# Tuning an antibody against RNA polymerase subunit omega

The target is the omega subunit of DNA-directed RNA polymerase from Clostridium acetobutylicum. The starting binder, an antibody Fv, sits mainly on its C-terminal stretch, where charged and hydrophobic residues mingle, and also reaches a patch near the N-terminus.

Target sequence: MNNSMISPSVVDLKAKTGDRYSLVVITSKRARQIIAGEEPLVDIESNKALTIAINEVDQDKIKFDLPIEGIN

Starting heavy and light chains: VH: QVQLVQSGAEVKKPGASVKVSCKASGYTSIFDYMNWVRQAPGQGLEWMGNIFLPRGKTNYNEKFKNRVTMTRDTSTSTVYMELSSLRSEDTAVYYCARSRQIIIPYWGQGTLVTVSS VL: DIVMTQSPDSLAVSLGERATINCKSSQSLYDSNFGKNFLTWYQQKPGQPPKLLIYWASTRASGVPDRFSGSGSGTDFTLTISSLQAEDVAVYYCQNSYDYPLTFGGGTKVEIK

Structure prediction before any mutation:
Amino acid sequence: MNNSMISPSVVDLKAKTGDRYSLVVITSKRARQIIAGEEPLVDIESNKALTIAINEVDQDKIKFDLPIEGIN
Amino acid sequence: QVQLVQSGAEVKKPGASVKVSCKASGYTSIFDYMNWVRQAPGQGLEWMGNIFLPRGKTNYNEKFKNRVTMTRDTSTSTVYMELSSLRSEDTAVYYCARSRQIIIPYWGQGTLVTVSS
Amino acid sequence: DIVMTQSPDSLAVSLGERATINCKSSQSLYDSNFGKNFLTWYQQKPGQPPKLLIYWASTRASGVPDRFSGSGSGTDFTLTISSLQAEDVAVYYCQNSYDYPLTFGGGTKVEIK
């Protein structure tokens, strides 16, 4: 059984990365790493690399190059 | 300038609940987390959890998971942390602390919560 | 949970001398995808909230004087104050900023000798 019934929405995930292009770039890069044999950072019932990467972003497992300090 | 202003000190009896507020000014809330960190007198820092401000998703430290609730009111730029079933060891200064991710640059002034019989 | 262990618990250093604080994590804080160690240092003076000092193990936060430097990688990290000033009297905390729950070291109190 796959947990996709409560899968993160694109709108919710864009809020974490700052924009849609950043989300696509981050998840695509991570999915290729998983395909290449890197271990998933989340425990979900899917072997689809992009689904795994999306859940990694939702669970705050992926670090982003966003300003730590600065104008809010 | 970012400012986090917390509600005033509280005195509670064991078994009660406390709800501390943290009002933010000088920023937008669309990409940030509000963290809660406590510090017992003379002790170190303890992370209680955070809330992702745009969507209200919470991440709780397992130690507090059954007793803590974090909520936000985006219309007033205010975050709340409620801790229930208070014990004397919950006596601490409670800080709200804002982060863009998991590194925390901005801290409120702290709220002393005293739990005594 | 990632356990953060600081040493020493306290130290006394003469004005103008070097203070060195160590922090060890129970797991690596290095993120190979991002290329940084997610170890953060805070300074806390009495009656004040913590203040961000160093992040990514070695990057000084804005407004932090050059005498503060961070080093280390993986599980072993060091905060150095190259020439201690009176205003540096504080408790210093390292923090795991790699994974939840975010955990802190026990703190190191720095005093003027």
């Amino acid at each position: 059984m796959n947990n996709s019934m409560i899968s993160p929405s694109v709108v919710d995930l864009k809020a974490k990365t700052g924009d849609r292009y950043s989300l696509v770039v981050i998840t695509s890069k991570r999915a290729r790493q998983i395909i290449a044999g890197e271990e998933p950072l989340v425990d979900i019932e899917s072997n689809k690399a992009l689904t795994i990467a999306i859940n990694e972003v939702d669970q705050d497992k992926i670090k982003f190059d966003l300003p730590i300090e600065g104008i809010n | 300038q970012v400012q986090l202003v917390q509600s005033g000190a509280e005195v509670k009896k064991p078994g009660a609940s406390v709800k501390v507020s943290c009002k933010a000014s000088g920023y937008t809330s669309i990409f940030d987390y509000m963290n809660w960190v406590r510090q017992a007198p003379g002790q170190g820092l303890e992370w209680m959890g955070n809330i992702f401000l745009p969507r209200g998703k919470t991440n709780y430290n397992e130690k507090f998971k059954n007793r803590v609730t974090m909520t936000r009111d985006t219309s007033t730029s205010t975050v709340y942390m409620e801790l229930s079933s208070l014990r004397s060891e919950d006596t601490a200064v409670y800080y709200c602390a804002r982060s863009r991710q998991i590194i925390i640059p901005y801290w409120g002034q702290g709220t002393l919560v005293t739990v005594s019989s | 949970d990632i356990v953060m262990t600081q040493s020493p618990d306290s130290l006394a250093v003469s004005l103008g001398e070097r203070a060195t604080i160590n922090c060890k994590s129970s797991q690596s804080l290095y993120d190979s995808n991002f290329g940084k160690n997610f170890l953060t240092w805070y300074q806390q003076k009495p009656g004040q909230p913590p203040k961000l000092l160093i992040y990514w193990a070695s990057t000084r936060a804005s407004g932090v004087p050059d005498r503060f430097s961070g080093s280390g990688s993986g599980t072993d990290f060091t905060l150095t104050i190259s020439s201690l000033q009176a205003e540096d009297v504080a408790v210093y905390y390292c923090q795991n900023s790699y994974d939840y729950p975010l955990t802190f070291g026990g703190g190191t109190k720095v005093e003027i000798k």

Numbering runs sequentially along each chain rather than following an antibody scheme. Every structure and binding effect here is computed; nothing is measured. Each mutant is compared with the current lead, initially the starting design.

## Light chain: Y to F at position 98

Problem: Light Y98, in CDR-L3, rests against target K63 and hydrogen-bonds to it through its own backbone. Does its hydroxyl matter?

Solution: Predicted binding is essentially unchanged. The hydroxyl may be dispensable, though the mutant's pose is too uncertain to say which contacts survive.

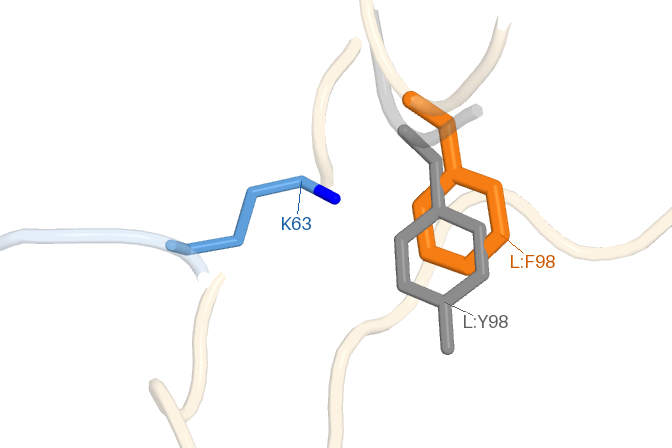
Light Y to F at position 98 beside target K63, with the old side chain gray, the new one orange and the target blue. Only one of the repeated predictions is pictured each time, with dashes for its possible hydrogen bonds; the discussion ignores those that don't recur across predictions.

## Heavy chain: F to I at position 31

Problem: Heavy F31, in CDR-H1, lies against target G18. What does a branched side chain do here?

Solution: Predicted affinity holds steady. I31 touches target A15, K16 and L66, while heavy K57 loses its hydrogen bond to the target D58 backbone. Gains and losses may cancel.

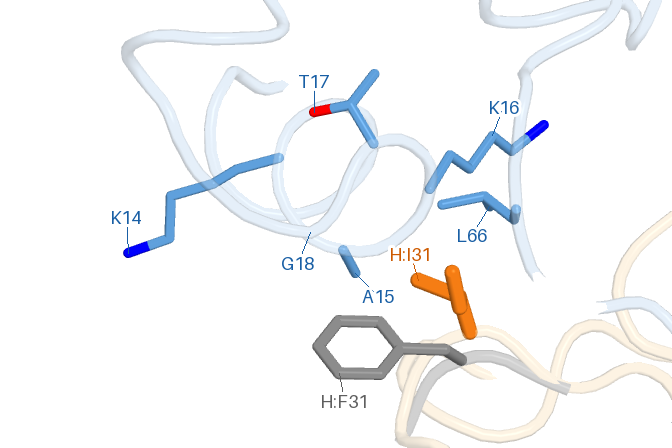
Heavy F to I at position 31, with target A15, K16, G18 and L66.

## Light chain: A to H at position 61

Problem: Light A61, in CDR-L2, only grazes target E69. How does a larger, polar residue fare?

Solution: Predicted binding stays about level. With no reliable pose for the mutant, there is no evidence that histidine engages the glutamate.

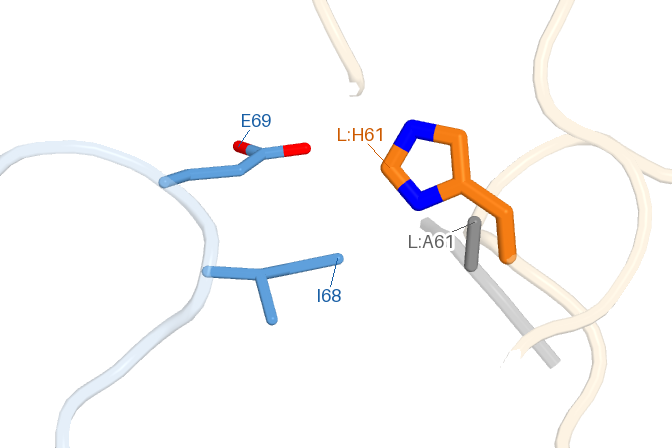
Light A to H at position 61, near target I68 and E69.

## Heavy chain: R to Q at position 100

Problem: Heavy R100, in CDR-H3, leans on target L66 and hydrogen-bonds to the P67 backbone. Can glutamine stand in?

Solution: Predicted binding is reduced, and the pose is uncertain. Arginine's reach and charge probably suit this acidic tail better.

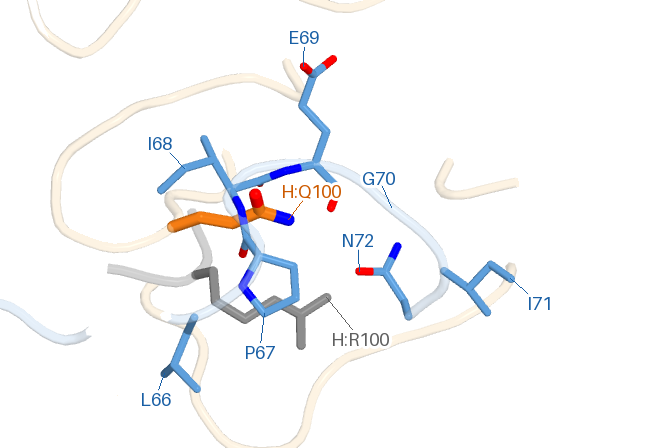
Heavy R to Q at position 100, laid onto the earlier pose, with target L66 through N72.

## Light chain: F to Y at position 34

Problem: Light F34, in CDR-L1, covers target K63, F64 and D65. What follows from adding a hydroxyl?

Solution: The modelled interface deteriorates. No dependable pose emerges, but a polar tip may be costly to bury here.

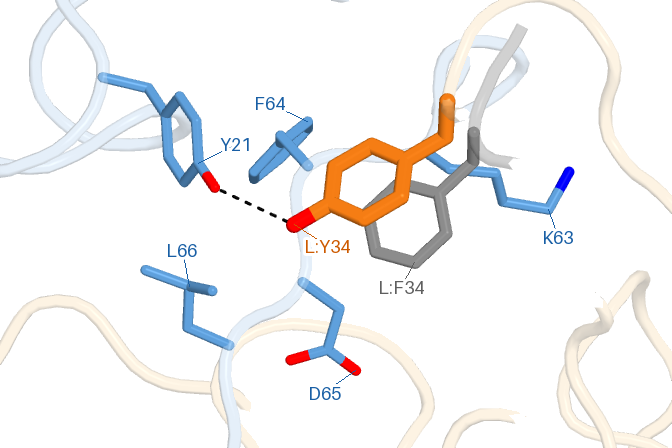
Light F to Y at position 34, with target Y21 and K63 through L66.

## Light chain: F to A at position 34

Problem: What if the same ring, lying across target K63 to D65, shrinks to a methyl group?

Solution: Predicted affinity decreases, again without a trustworthy pose. Alanine likely offers too little hydrophobic surface.

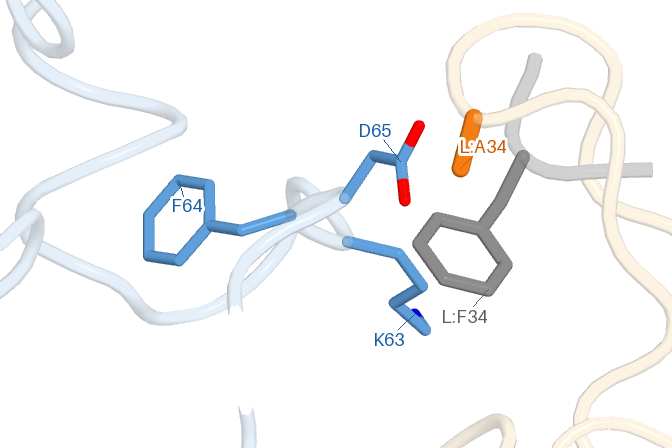
Light F to A at position 34, with target K63, F64 and D65.

## Heavy chain: I to G at position 102

Problem: Heavy I102, in CDR-H3, merely brushes target K63. What happens without its side chain?

Solution: Predicted binding is greatly improved, and this mutant becomes the current lead. G102 itself hardly touches target D60, but the pose shifts. Heavy F31 gains target L23 and I26, heavy Y33 moves its hydrogen bond from target D60 to the V57 backbone, and heavy F52 leaves target A15 and K16. Isoleucine's bulk may have obstructed this arrangement.

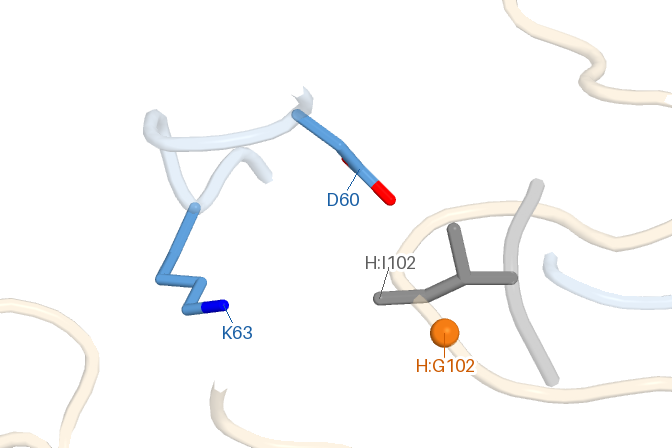
Heavy I to G at position 102, with target D60 and K63.

## Heavy chain: R to N at position 55

Problem: Heavy R55, in CDR-H2, now lies against target I54 and forms a salt bridge with D58. How does a short, neutral amide compare?

Solution: The modelled interface deteriorates. N55 hydrogen-bonds to target S9 and D58 and touches L13, but the salt bridge is gone, and heavy Y33 and F52 lose their hold on target V57. New contacts elsewhere apparently cannot compensate.

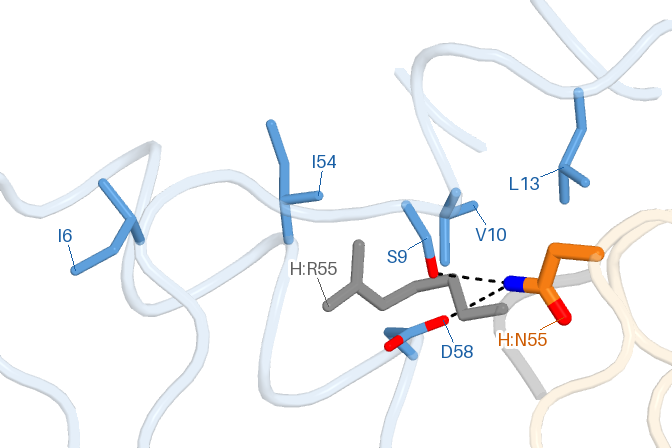
Heavy R to N at position 55, with target S9, L13, I54 and D58.

## Heavy chain: Q to V at position 101

Problem: Heavy Q101, in CDR-H3, nestles against target K63 and F64 and hydrogen-bonds to the F64 backbone. Would valine serve?

Solution: Predicted affinity decreases sharply. The pose is unreliable, but valine has neither glutamine's length nor its hydrogen-bonding amide, a plausible cause.

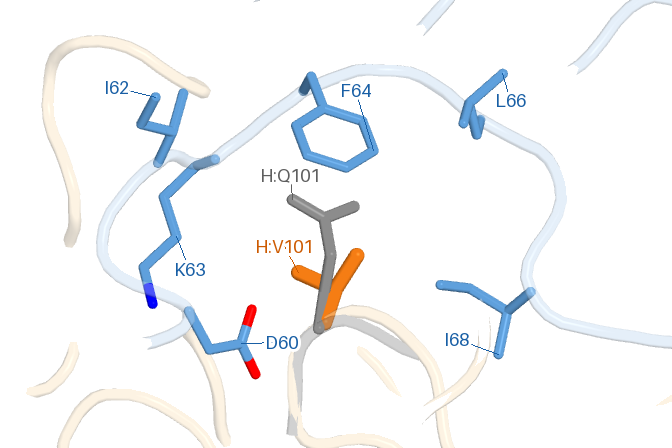
Heavy Q to V at position 101, laid onto the earlier pose, with target I62, K63, F64 and L66.

## Heavy chain: G to A at position 102

Problem: Heavy G102 makes only glancing contact with target D60. What does a methyl group change?

Solution: Predicted binding is effectively unchanged, so glycine stays. A102 likewise skims D60, and light Y55 loses contact with target E69. Small size, more than glycine's flexibility, seems to be what counts.

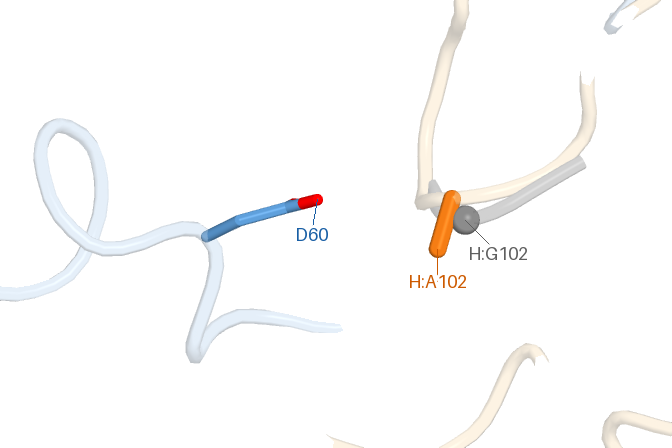
Heavy G to A at position 102, near target D60.

## Heavy chain: N to D at position 59

Problem: Heavy N59, in CDR-H2, hydrogen-bonds to the target D58 backbone. How is a negative charge received?

Solution: Predicted binding is reduced. Heavy D59 keeps no steady contact, and neighbouring contacts rearrange. Aspartate cannot donate a hydrogen bond as asparagine does, and target D58 and D60 may repel it.

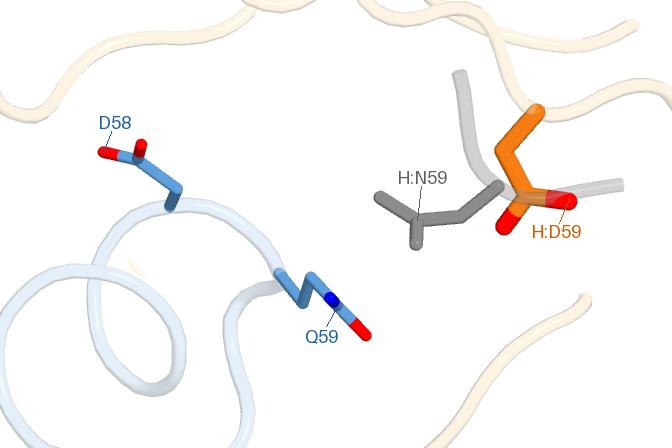
Heavy N to D at position 59, with target D58 and Q59.

## Heavy chain: F to T at position 31

Problem: In the current lead, heavy F31 contacts target S22, L23, I26, F64 and L66. What does small, polar threonine do?

Solution: Predicted affinity scarcely moves, and phenylalanine stays. T31 only brushes target I26 and L66, so the contacts do not explain this tolerance.

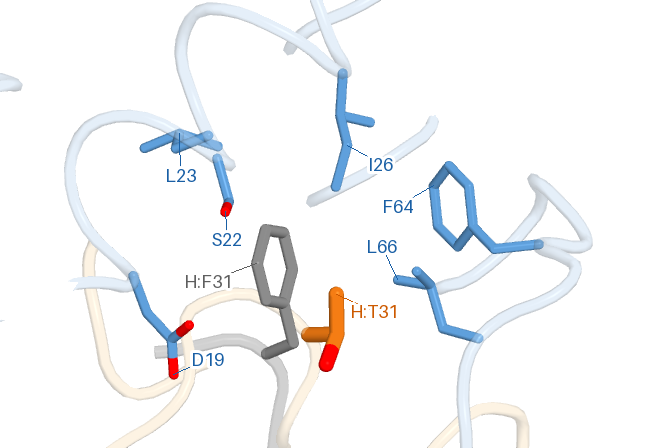
Heavy F to T at position 31, with target S22, L23, I26, F64 and L66.

## Light chain: F to L at position 34

Problem: Light F34 still covers target K63, F64 and D65. How does leucine compare?

Solution: The modelled interface improves, and the mutation joins the current lead. L34 keeps those contacts and adds target V10, although heavy F31 loses target L23. Leucine may fit better than a flat ring, while supplying the bulk alanine lacks and avoiding tyrosine's hydroxyl.

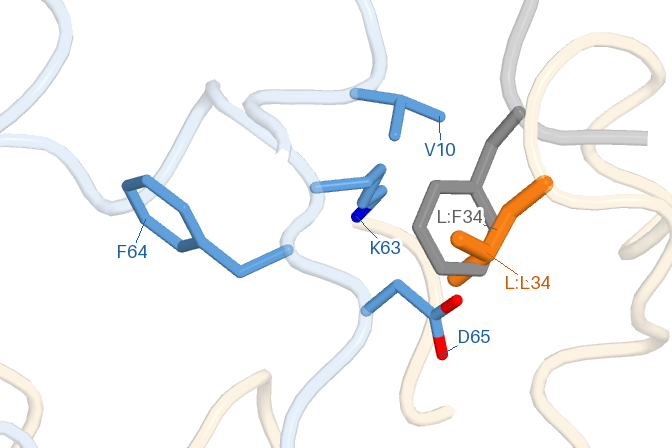
Light F to L at position 34, with target V10, K63, F64 and D65.

## Heavy chain: P to F at position 54

Problem: Heavy P54, in CDR-H2, sits against target L23. What does an aromatic ring do there?

Solution: Predicted affinity decreases. F54 hardly reaches L23, heavy F52 loses it, and CDR-H1 trades contact with target S22 for A15 and D19. Proline's compact, rigid shape may help position the loop.

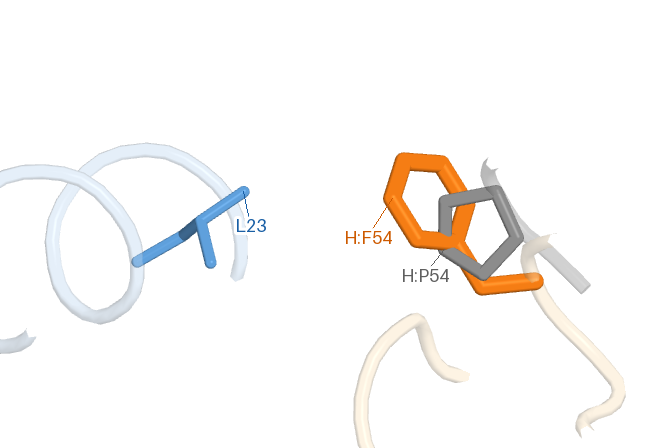
Heavy P to F at position 54, beside target L23.

## Light chain: L to R at position 34

Problem: Light L34 touches target V10, K63, F64 and D65. With both charges nearby, how does arginine fare?

Solution: Predicted binding is reduced. R34 retains only K63 and F64, forming no salt bridge with D65, and light Y98 no longer rests on target K63. The position seems to prefer a nonpolar side chain.

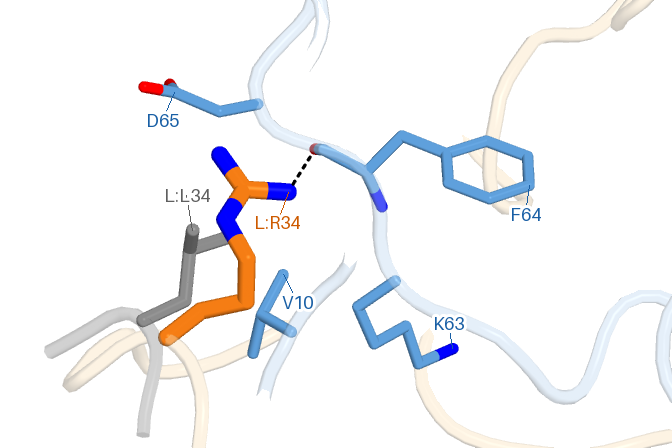
Light L to R at position 34, with target V10, K63, F64 and D65.

## Heavy chain: F to Y at position 52

Problem: Heavy F52, in CDR-H2, contacts target L23, V57 and D58. What does a hydroxyl do on this ring?

Solution: Predicted binding is improved, making this mutant the current lead. Y52 rests on target V57 alone and shows no new hydrogen bond to the target, so the contacts leave the gain unexplained.

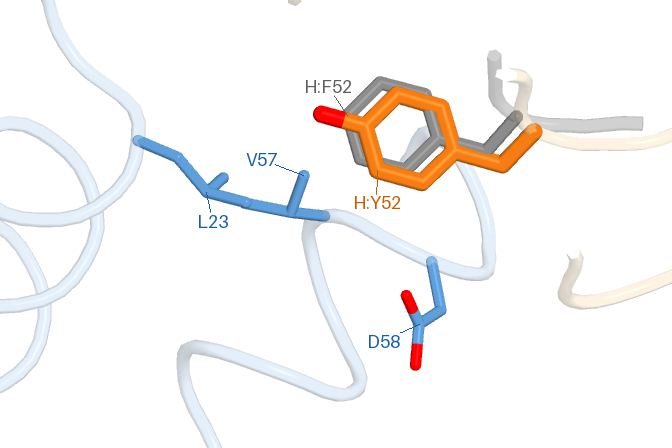
Heavy F to Y at position 52, with target L23, V57 and D58.

## The resulting design

The best design carries heavy I to G at position 102, light F to L at position 34 and heavy F to Y at position 52. Its predicted binding is greatly improved over the start, and its modelled interface is moderately confident.

Final sequences: VH: QVQLVQSGAEVKKPGASVKVSCKASGYTSIFDYMNWVRQAPGQGLEWMGNIYLPRGKTNYNEKFKNRVTMTRDTSTSTVYMELSSLRSEDTAVYYCARSRQGIIPYWGQGTLVTVSS VL: DIVMTQSPDSLAVSLGERATINCKSSQSLYDSNLGKNFLTWYQQKPGQPPKLLIYWASTRASGVPDRFSGSGSGTDFTLTISSLQAEDVAVYYCQNSYDYPLTFGGGTKVEIK

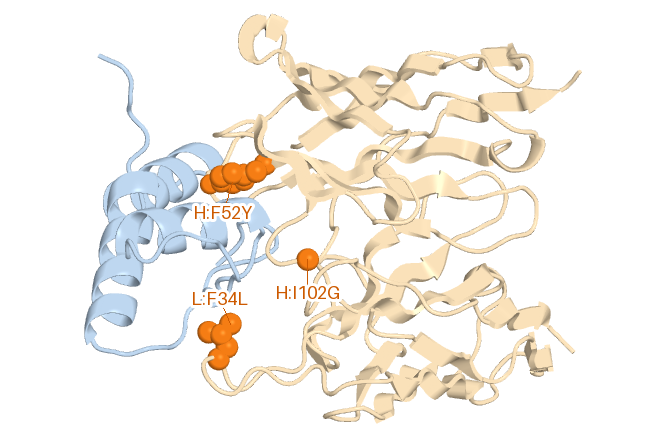
The whole final complex, with the target pale blue, the binder pale orange and the side chains that differ from the start as orange spheres.

## What this target wants

Along target K63 to I68, the predictions favor backbone hydrogen bonds surrounded by hydrophobic contact. Heavy Q101 and R100 supply such bonds, with Q101 especially sensitive to replacement. Light position 34 does best with leucine; alanine, tyrosine and arginine all lower predicted binding. Heavy position 102 should be small, either glycine or alanine.

Around target V57 and D58, the predictions favor a positive charge at heavy 55, a neutral hydrogen-bond donor at heavy 59 and tyrosine at heavy 52. They argue against an acid at heavy 59 or phenylalanine in place of heavy P54. Light D99 and Y100 engage target K61 and D60 but remain untested. Heavy 31 tolerates the substitutions tried despite its broad contact, a reminder that touching the target does not make a side chain essential.